The target is the bacterial large ribosomal subunit protein uL18.

Target sequence: MKLKNRSSAKVTKRLKNKARIRKKVDGSAERPRLAVYRSGRHVYAQIIDDSTGKTLVSFSTLQGDIKAKNIDSAKKVGAELAKLALSKNIKNVVFDRSGYVFHGRVKAVADGAREAGLSF

Starting minibinder sequence: MSTAFIINRHEVRELLESPRLRSARDRRRLRRMLRRMERAARRGAPAAELERLARQAARLIDRIFP

Predicted complex (target, then binder):
């Protein structure tokens, strides 16, 4: 009689992946994490205090009537997020590309945020 | 454990009131999605579950708001 523990193996794999991500990117109250998520149609950006798990600011192509699915729209998302962050005295962040290649729309968010005054 | 990127529940609520949301079926799908996200948040679901819900919400939003 064999005991099969499939859920234990899945949990171990996921914990290993999360530990690797945490080691690479981890935000704090003093330097919160700028995270980017790219769907097929939209770009979402958030600044997260990982010590509390709270999203401090957010912006996306769904806000501000930004509908174009291109690099310029992603850059505008980054710039608008940065303006919101600066208004809350958040200037220094850790950029988290969330496993995406640093290219295209993801890079554009970072570029726009830097140009608007965020430091990372 | 750090929170992965999550579509803000307030953003989903705002979309439910959007004049761009014309389909009753799409409104029901968004409302159901919001309830799932709210239930998961209330019970303190793991970050991985919240991430999966956020990705599902993003895919649904892509179909509703091209």
């Amino acid at each position: 009689m064999k005991l099969k523990n499939r859920s234990s193996a899945k949990v171990t794999k996921r914990l290993k992946n999360k530990a690797r991500i945490r080691k690479k990117v981890d935000g704090s109250a003093e330097r919160p994490r700028l995270a980017v998520y790219r769907s097929g149609r939209h770009v979402y950006a958030q600044i997260i205090d990982d010590s509390t798990g709270k999203t401090l600011v957010s912006f996306s192509t769904l806000q501000g009537d930004i509908k174009a699915k291109n690099i310029d729209s992603a850059k505008k998302v980054g710039a608008e997020l940065a303006k919101l962050a600066l208004s809350k005295n958040i200037k220094n962040v850790v950029f988290d590309r969330s496993g995406y290649v640093f290219h295209g729309r993801v890079k554009a968010v970072a570029d726009g945020a830097r140009e608007a005054g965020l430091s990372f | 454990m750090s929170t992965a990127f999550i579509i803000n529940r307030h953003e989903v609520r705002e979309l439910l009131e959007s004049p761009r949301l014309r389909s009753a079926r799409d409104r029901r799908r968004l409302r159901r999605m919001l309830r799932r996200m709210e239930r998961a948040a209330r019970r303190g679901a793991p970050a991985a579950e919240l991430e999966r819900l956020a990705r599902q919400a993003a895919r649904l939003i892509d179909r509703i708001f091209p």

Nothing here is measured in a laboratory: every structure and every effect comes from a model's prediction.

## Step 1: A47→D

A47, in the binder's third helix, makes no steady contact with the target. If A47→D is applied, binding is predicted to go up, and the substitution is carried forward.

D47 has no steady contact either, but the pose shifts. Binder I6 now rests against target Y37, while binder R55 eases away from that tyrosine and binder F5 leaves target Y44 and Q46. These changes do not readily explain the gain.

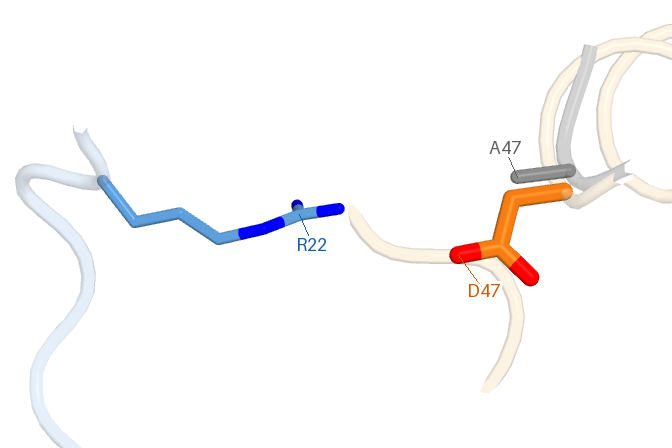
A47→D near target R22, with the old binder laid onto the new pose; close-ups show the old side chain in gray, the new one in orange and target residues in blue. In every panel, a dashed line is a polar contact in that particular model; the text follows the consensus of the predictions, so the two can differ.

## Step 2: F65→E and P66→R

At the binder's C-terminus, F65 lies against target L62 and hydrogen-bonds through its backbone to target H42, while P66 grazes target R41 and K67. Introduced together, F65→E and P66→R give a predicted affinity that is severely compromised, and the pair is dropped.

No reliable pose emerges. Glutamate removes a nonpolar partner for the leucine, and arginine brings positive charge toward two basic residues. Either could be responsible.

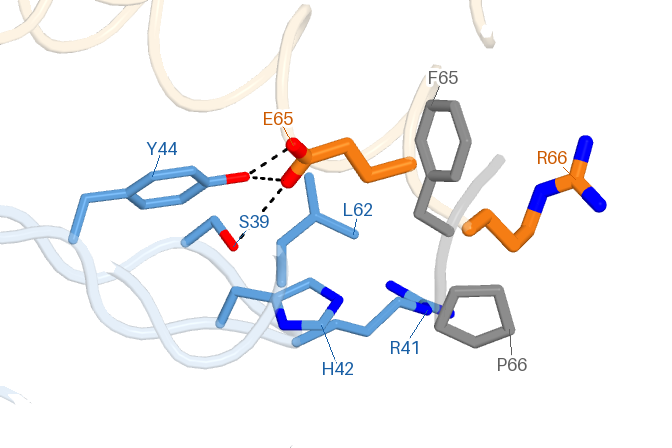
F65→E and P66→R with target S39, R41, H42, Y44 and L62.

## Step 3: A4→K and I61→Y

Binder A4, in the first helix, brushes target R33 and I48. Binder I61, in the third, lightly contacts target Y44 and L62. A4→K with I61→Y is predicted to strongly disfavor binding, and neither is kept.

The model cannot place this variant with confidence. Lysine may be repelled by target R33, or tyrosine may be too bulky for its site.

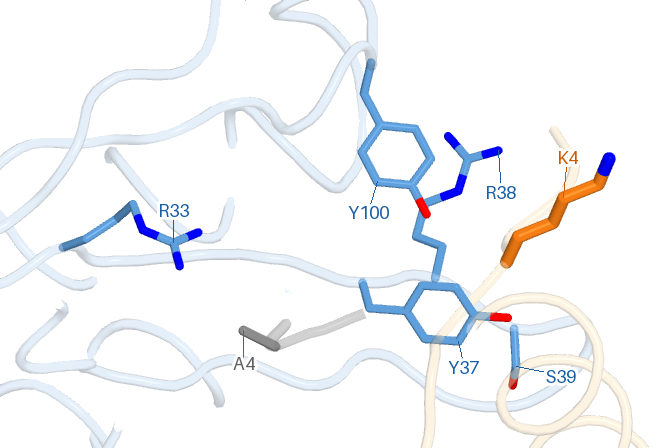
A4→K laid onto the earlier design's pose, with target R33, Y37, R38, S39 and Y100.

## Step 4: A58→L and D62→W

In the binder's third helix, A58 sits against target Y37. Binder D62 hydrogen-bonds to target S39 and to the backbone of G40 and R41. Given A58→L and D62→W, the model expects greatly diminished binding, so both are discarded.

There is no dependable pose. A carboxylate suits a loop that offers several hydrogen-bond donors, and tryptophan cannot accept those bonds. This is a plausible cause, although leucine may also crowd target Y37.

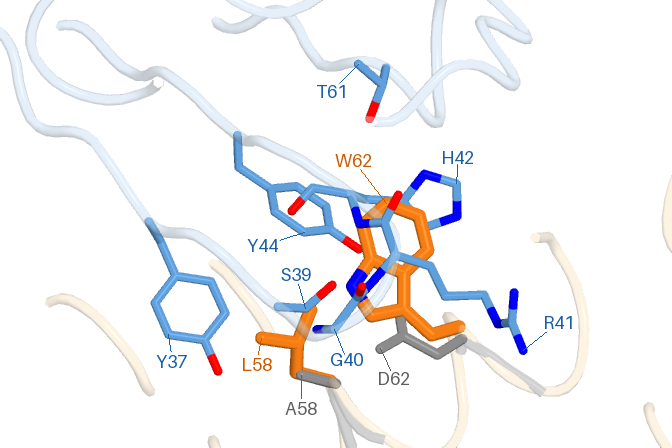
A58→L and D62→W laid onto the earlier design's pose, with target Y37, S39, G40, R41, H42 and Y44.

## Step 5: R20→K

Binder R20, in a loop, forms a salt bridge with target D65 and a hydrogen bond to the backbone of target L62, close to the like charge of target K67. Our model suggests that R20→K greatly hinders recognition of the target, and arginine stays.

The complex loses its well-defined pose even though the charge is preserved. Arginine's broad guanidinium group can probably reach both partners at once more easily than lysine's single amine.

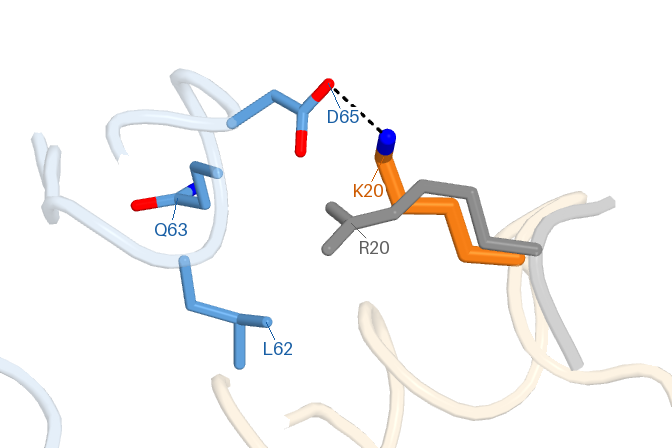
R20→K with target L62, Q63 and D65.

## Step 6: E14→Q

E14, in the binder's first helix, has no lasting contact with the target. If E14→Q is applied, binding is expected to go up, and it joins A47→D in the best design so far.

The pose shifts, but Q14 also stays clear of the target. The substitution removes a negative charge, and the contacts do not reveal why that helps.

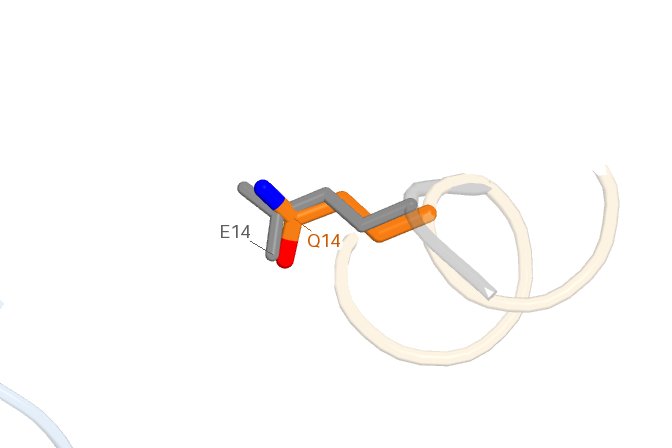
E14→Q, with no target residue close enough to be drawn.

## Step 7: I61→L and D62→E

Binder I61 still skims target Y44 and L62, and binder D62 holds the target's S39–R41 loop. Introduced together, I61→L and D62→E give a modelled affinity that is compromised, and they are not retained.

Binder L61 grazes only target L62. Binder E62 hydrogen-bonds to target S39, Y44 and R41 and lies against H42, but the bond to G40 is gone. In the shifted pose, binder N8 and L15 gain target T55 and Q63 respectively, while binder A58 loses target Y37 and binder F65 loses its bond to target H42. The longer acid may displace the helix, though leucine could contribute.

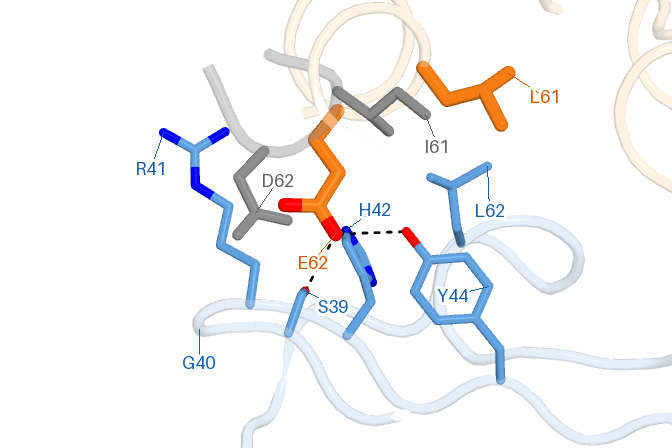
I61→L and D62→E with target S39, G40, R41, H42, Y44 and L62.

## Step 8: S2→G

S2, near the binder's N-terminus, has no steady target contact in the best design so far. S2→G is predicted to disfavor binding, so serine remains.

G2 just reaches target R33, and the pose moves. Binder F5 gains a backbone hydrogen bond to target Q46, while binder I6 stops packing against target A35 and Q46. Glycine's flexibility may loosen the start of the first helix.

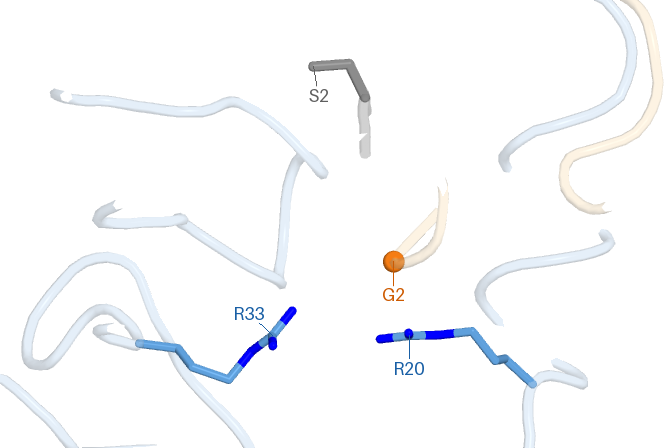
S2→G with target R20 and R33, the old binder laid onto the new pose.

## Step 9: R55→K

R55, in the binder's third helix, makes only glancing contact with target Y37. Given R55→K, the model expects essentially unaltered binding, and the substitution is not adopted.

K55 meets the tyrosine just as lightly, and a shift in pose brings binder R20 near target K67. The arginine at position 55 appears to contribute little.

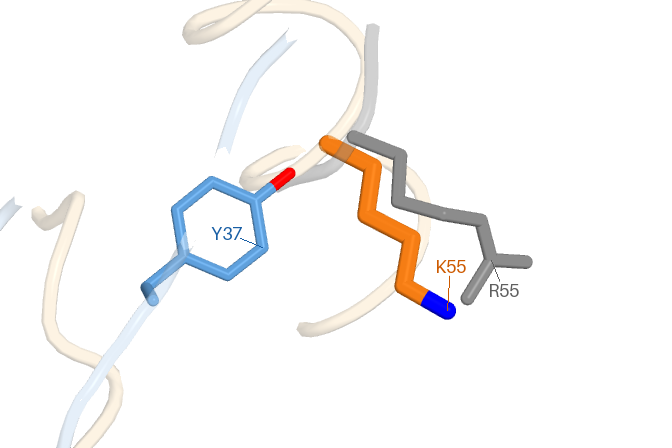
R55→K with target Y37.

## Step 10: R55→E

The same binder arginine, at the edge of target Y37, now has its charge reversed. Our model suggests that R55→E has little effect on recognition, and R55 stays.

In a shifted pose, E55 lies against target V11 and Y37, hydrogen-bonds to Y37 and forms a salt bridge with target R14. Binder E51 also pairs with target K18. The acids suit these basic residues, yet the added contacts bring no clear predicted benefit, so position 55 seems tolerant of either charge.

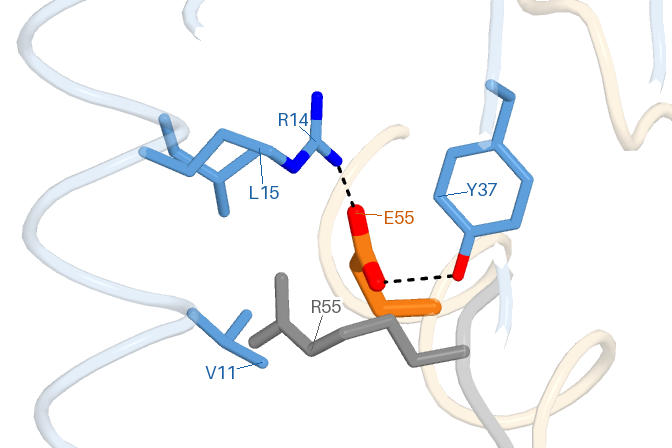
R55→E with target V11, R14, L15 and Y37.

## Step 11: A4→V and P66→E

Binder A4 lightly contacts target R33 and I48, as binder P66 does target R41 and K67. If A4→V and P66→E are applied, binding is predicted to go down sharply, and both are rejected.

No trustworthy pose is found, although glutamate should complement the nearby basic residues. Proline's rigidity may matter more than charge, which would also fit step 2, or the branched valine may sit poorly in the helix. The pair does not separate these possibilities.

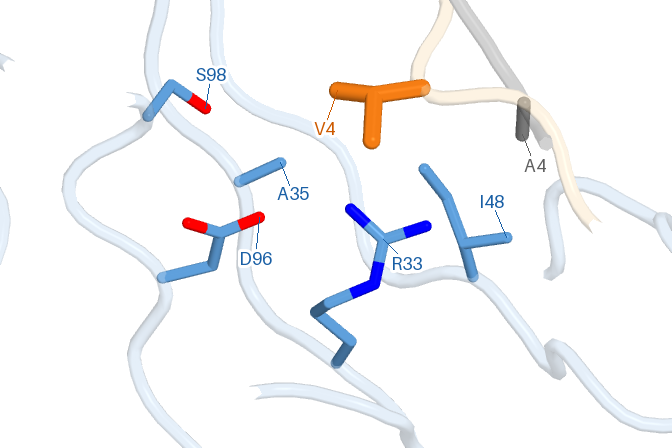
A4→V with target R33, A35, I48, D96 and S98.

## Step 12: R20→L

Binder R20 still links target D65 with the backbone of target L62. Introduced into the binder, R20→L gives a predicted affinity that is heavily compromised, and it is dropped.

The model settles on no clear pose. Leucine's side chain can form neither the salt bridge nor the hydrogen bond, which supports the inference that arginine anchors this loop.

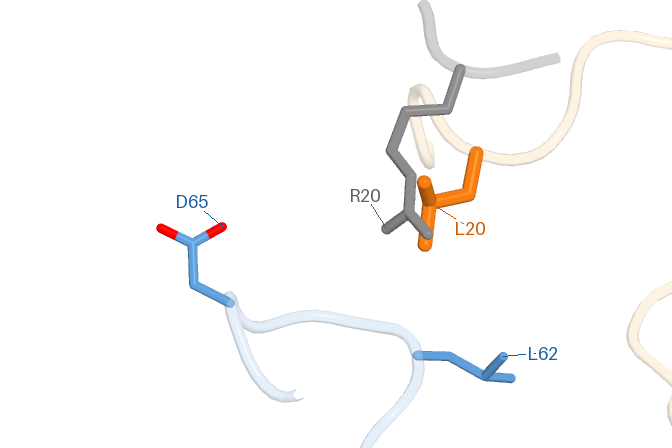
R20→L with target L62 and D65.

## Step 13: R20→K and E51→D

Binder R20 has the same two partners, and binder E51, in the third helix, forms a salt bridge with target R22. R20→K with E51→D is expected to disfavor binding, and neither is carried forward.

A shifted pose survives. Binder K20 keeps the salt bridge to target D65 but lacks the backbone bond to L62, and the shorter D51 has no steady contact. Both losses could contribute. The predicted penalty is milder than in step 5, but that design also lacked E14→Q, so E51→D cannot be credited with the difference.

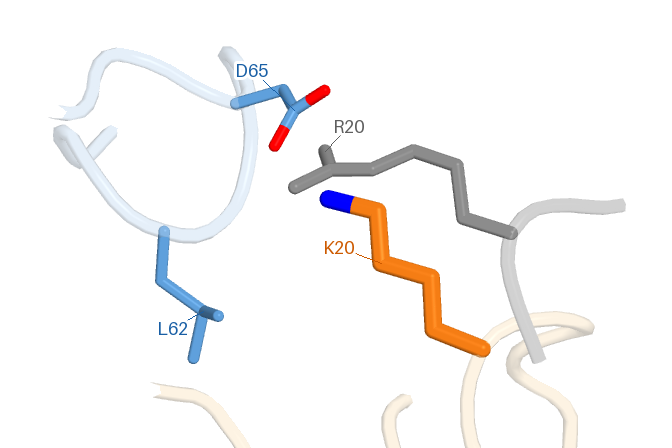
R20→K with target L62 and D65.

## Step 14: I61→D

Binder I61, in light contact with target Y44 and L62, now changes on its own. Given I61→D, the model expects greatly diminished binding, so isoleucine is kept.

The variant cannot be positioned reliably. A charge is probably costly in these nonpolar surroundings, and aspartate may also destabilize the binder's helix. A residue can evidently matter despite slight target contact.

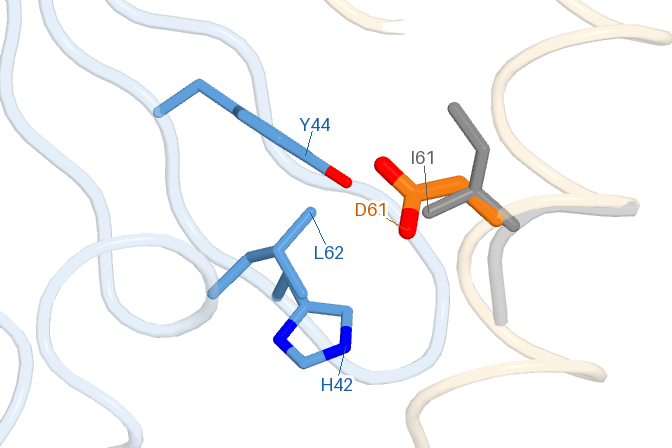
I61→D laid onto the earlier design's pose, with target H42, Y44 and L62.

## Step 15: N8→L and E17→R

N8 and E17, both in the binder's first helix, have no steady target contacts. Our model suggests that N8→L with E17→R greatly enhances recognition, and both enter the best design so far.

Binder L8 packs against target Y37, while R17 remains without a steady partner. The helix also repositions. Binder I6 moves from target A35 and Y37 to I48 and gives up its backbone bond to Q46, binder I7 reaches target A35, and binder T3 hydrogen-bonds to target R33. Leucine against an aromatic ring is a plausible source of the gain, but neither substitution is tested alone.

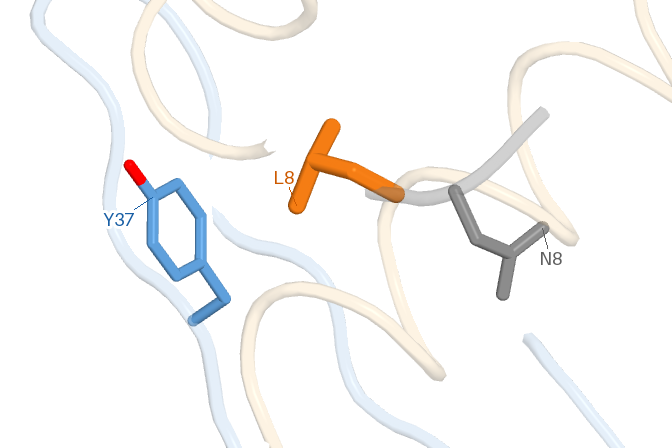
N8→L with target Y37.

## Step 16: I6→L and L15→M

In the binder's first helix, I6 now rests on target I48 and L15 on target L62. If I6→L and L15→M are applied, binding is predicted to stay about flat, and the pair is not adopted.

Both new residues keep the same partners. Added contacts between binder L8 and target Y44, binder E11 and target Q63, and binder R20 and target D65 make little difference. These sites probably need nonpolar bulk more than an exact shape.

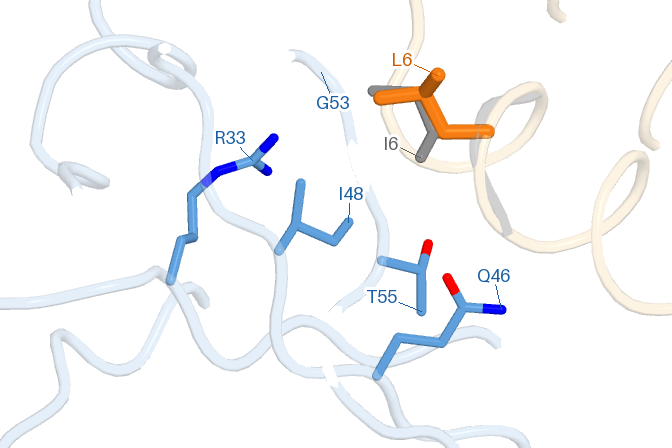
I6→L with target R33, Q46, I48, G53 and T55.

## Step 17: A4→Y

In the current pose, binder A4 lies against target Y37. Introduced into the binder, A4→Y gives a predicted affinity that is roughly conserved, and alanine stays.

Y4 contacts both target Y37 and Y100, while binder I7 loses target Y44, so the gain and loss may cancel. This pose has room for a large residue at position 4, although that need not hold for the poses preceding steps 3 and 11.

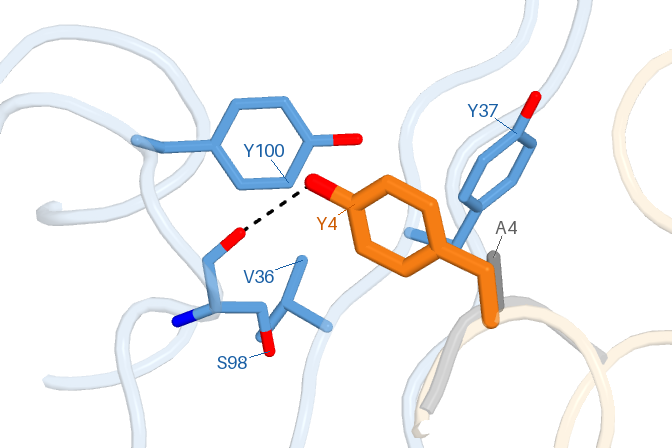
A4→Y with target V36, Y37, S98 and Y100.

## Final design

The best design overall comes from step 15 and carries N8→L, E14→Q, E17→R and A47→D. It has a confidently modelled interface and is predicted to bind far better than the starting design.

Final sequence: MSTAFIILRHEVRQLLRSPRLRSARDRRRLRRMLRRMERAARRGAPDAELERLARQAARLIDRIFP

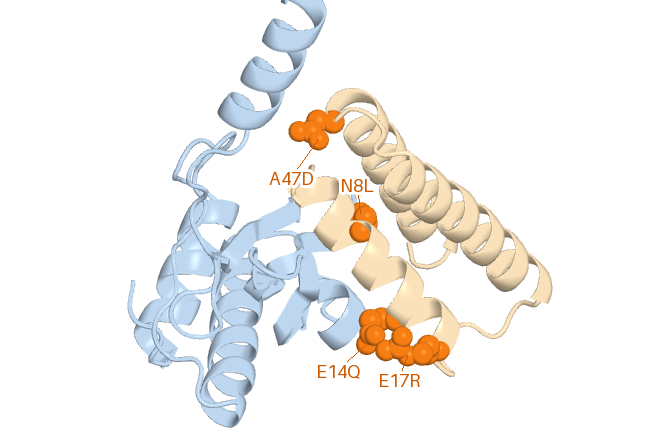
The final complex, with the target in pale blue, the binder in pale orange and side chains that differ from the start as orange spheres.

## What the target favors

The predictions favor a largely nonpolar first helix laid across the target's strands. Binder I7 covers target A35, V36, Y37, Y44 and Q46. Binder L8 and A4, along with A58 from the third helix, meet target Y37. Binder I6 and L15 supply nonpolar contacts to target I48 and L62. Polar binder residues border this patch, with T3 bonding to target R33, H10 to S58 and E11 to Q46, though these are never varied.

Two charged binder residues appear to anchor the target's loops: arginine at position 20 for target D65 and the L62 backbone, and aspartate at 62 for target S39–R41. The evidence is firmer for the arginine, since position 62 changes only in pairs. The predictions also favor keeping the binder's isoleucine at 61 and, more tentatively, F65 and P66, whose backbones bond to target H42 and R41.

On the binder, the predictions argue against lysine or leucine at 20, aspartate at 61, glycine at 2, and enlarging 58 and 62 together. Position 55 accepts either charge. Extra contacts do not assure better predicted binding, and substitutions without a steady target contact, as at 14 and 47, can still improve it.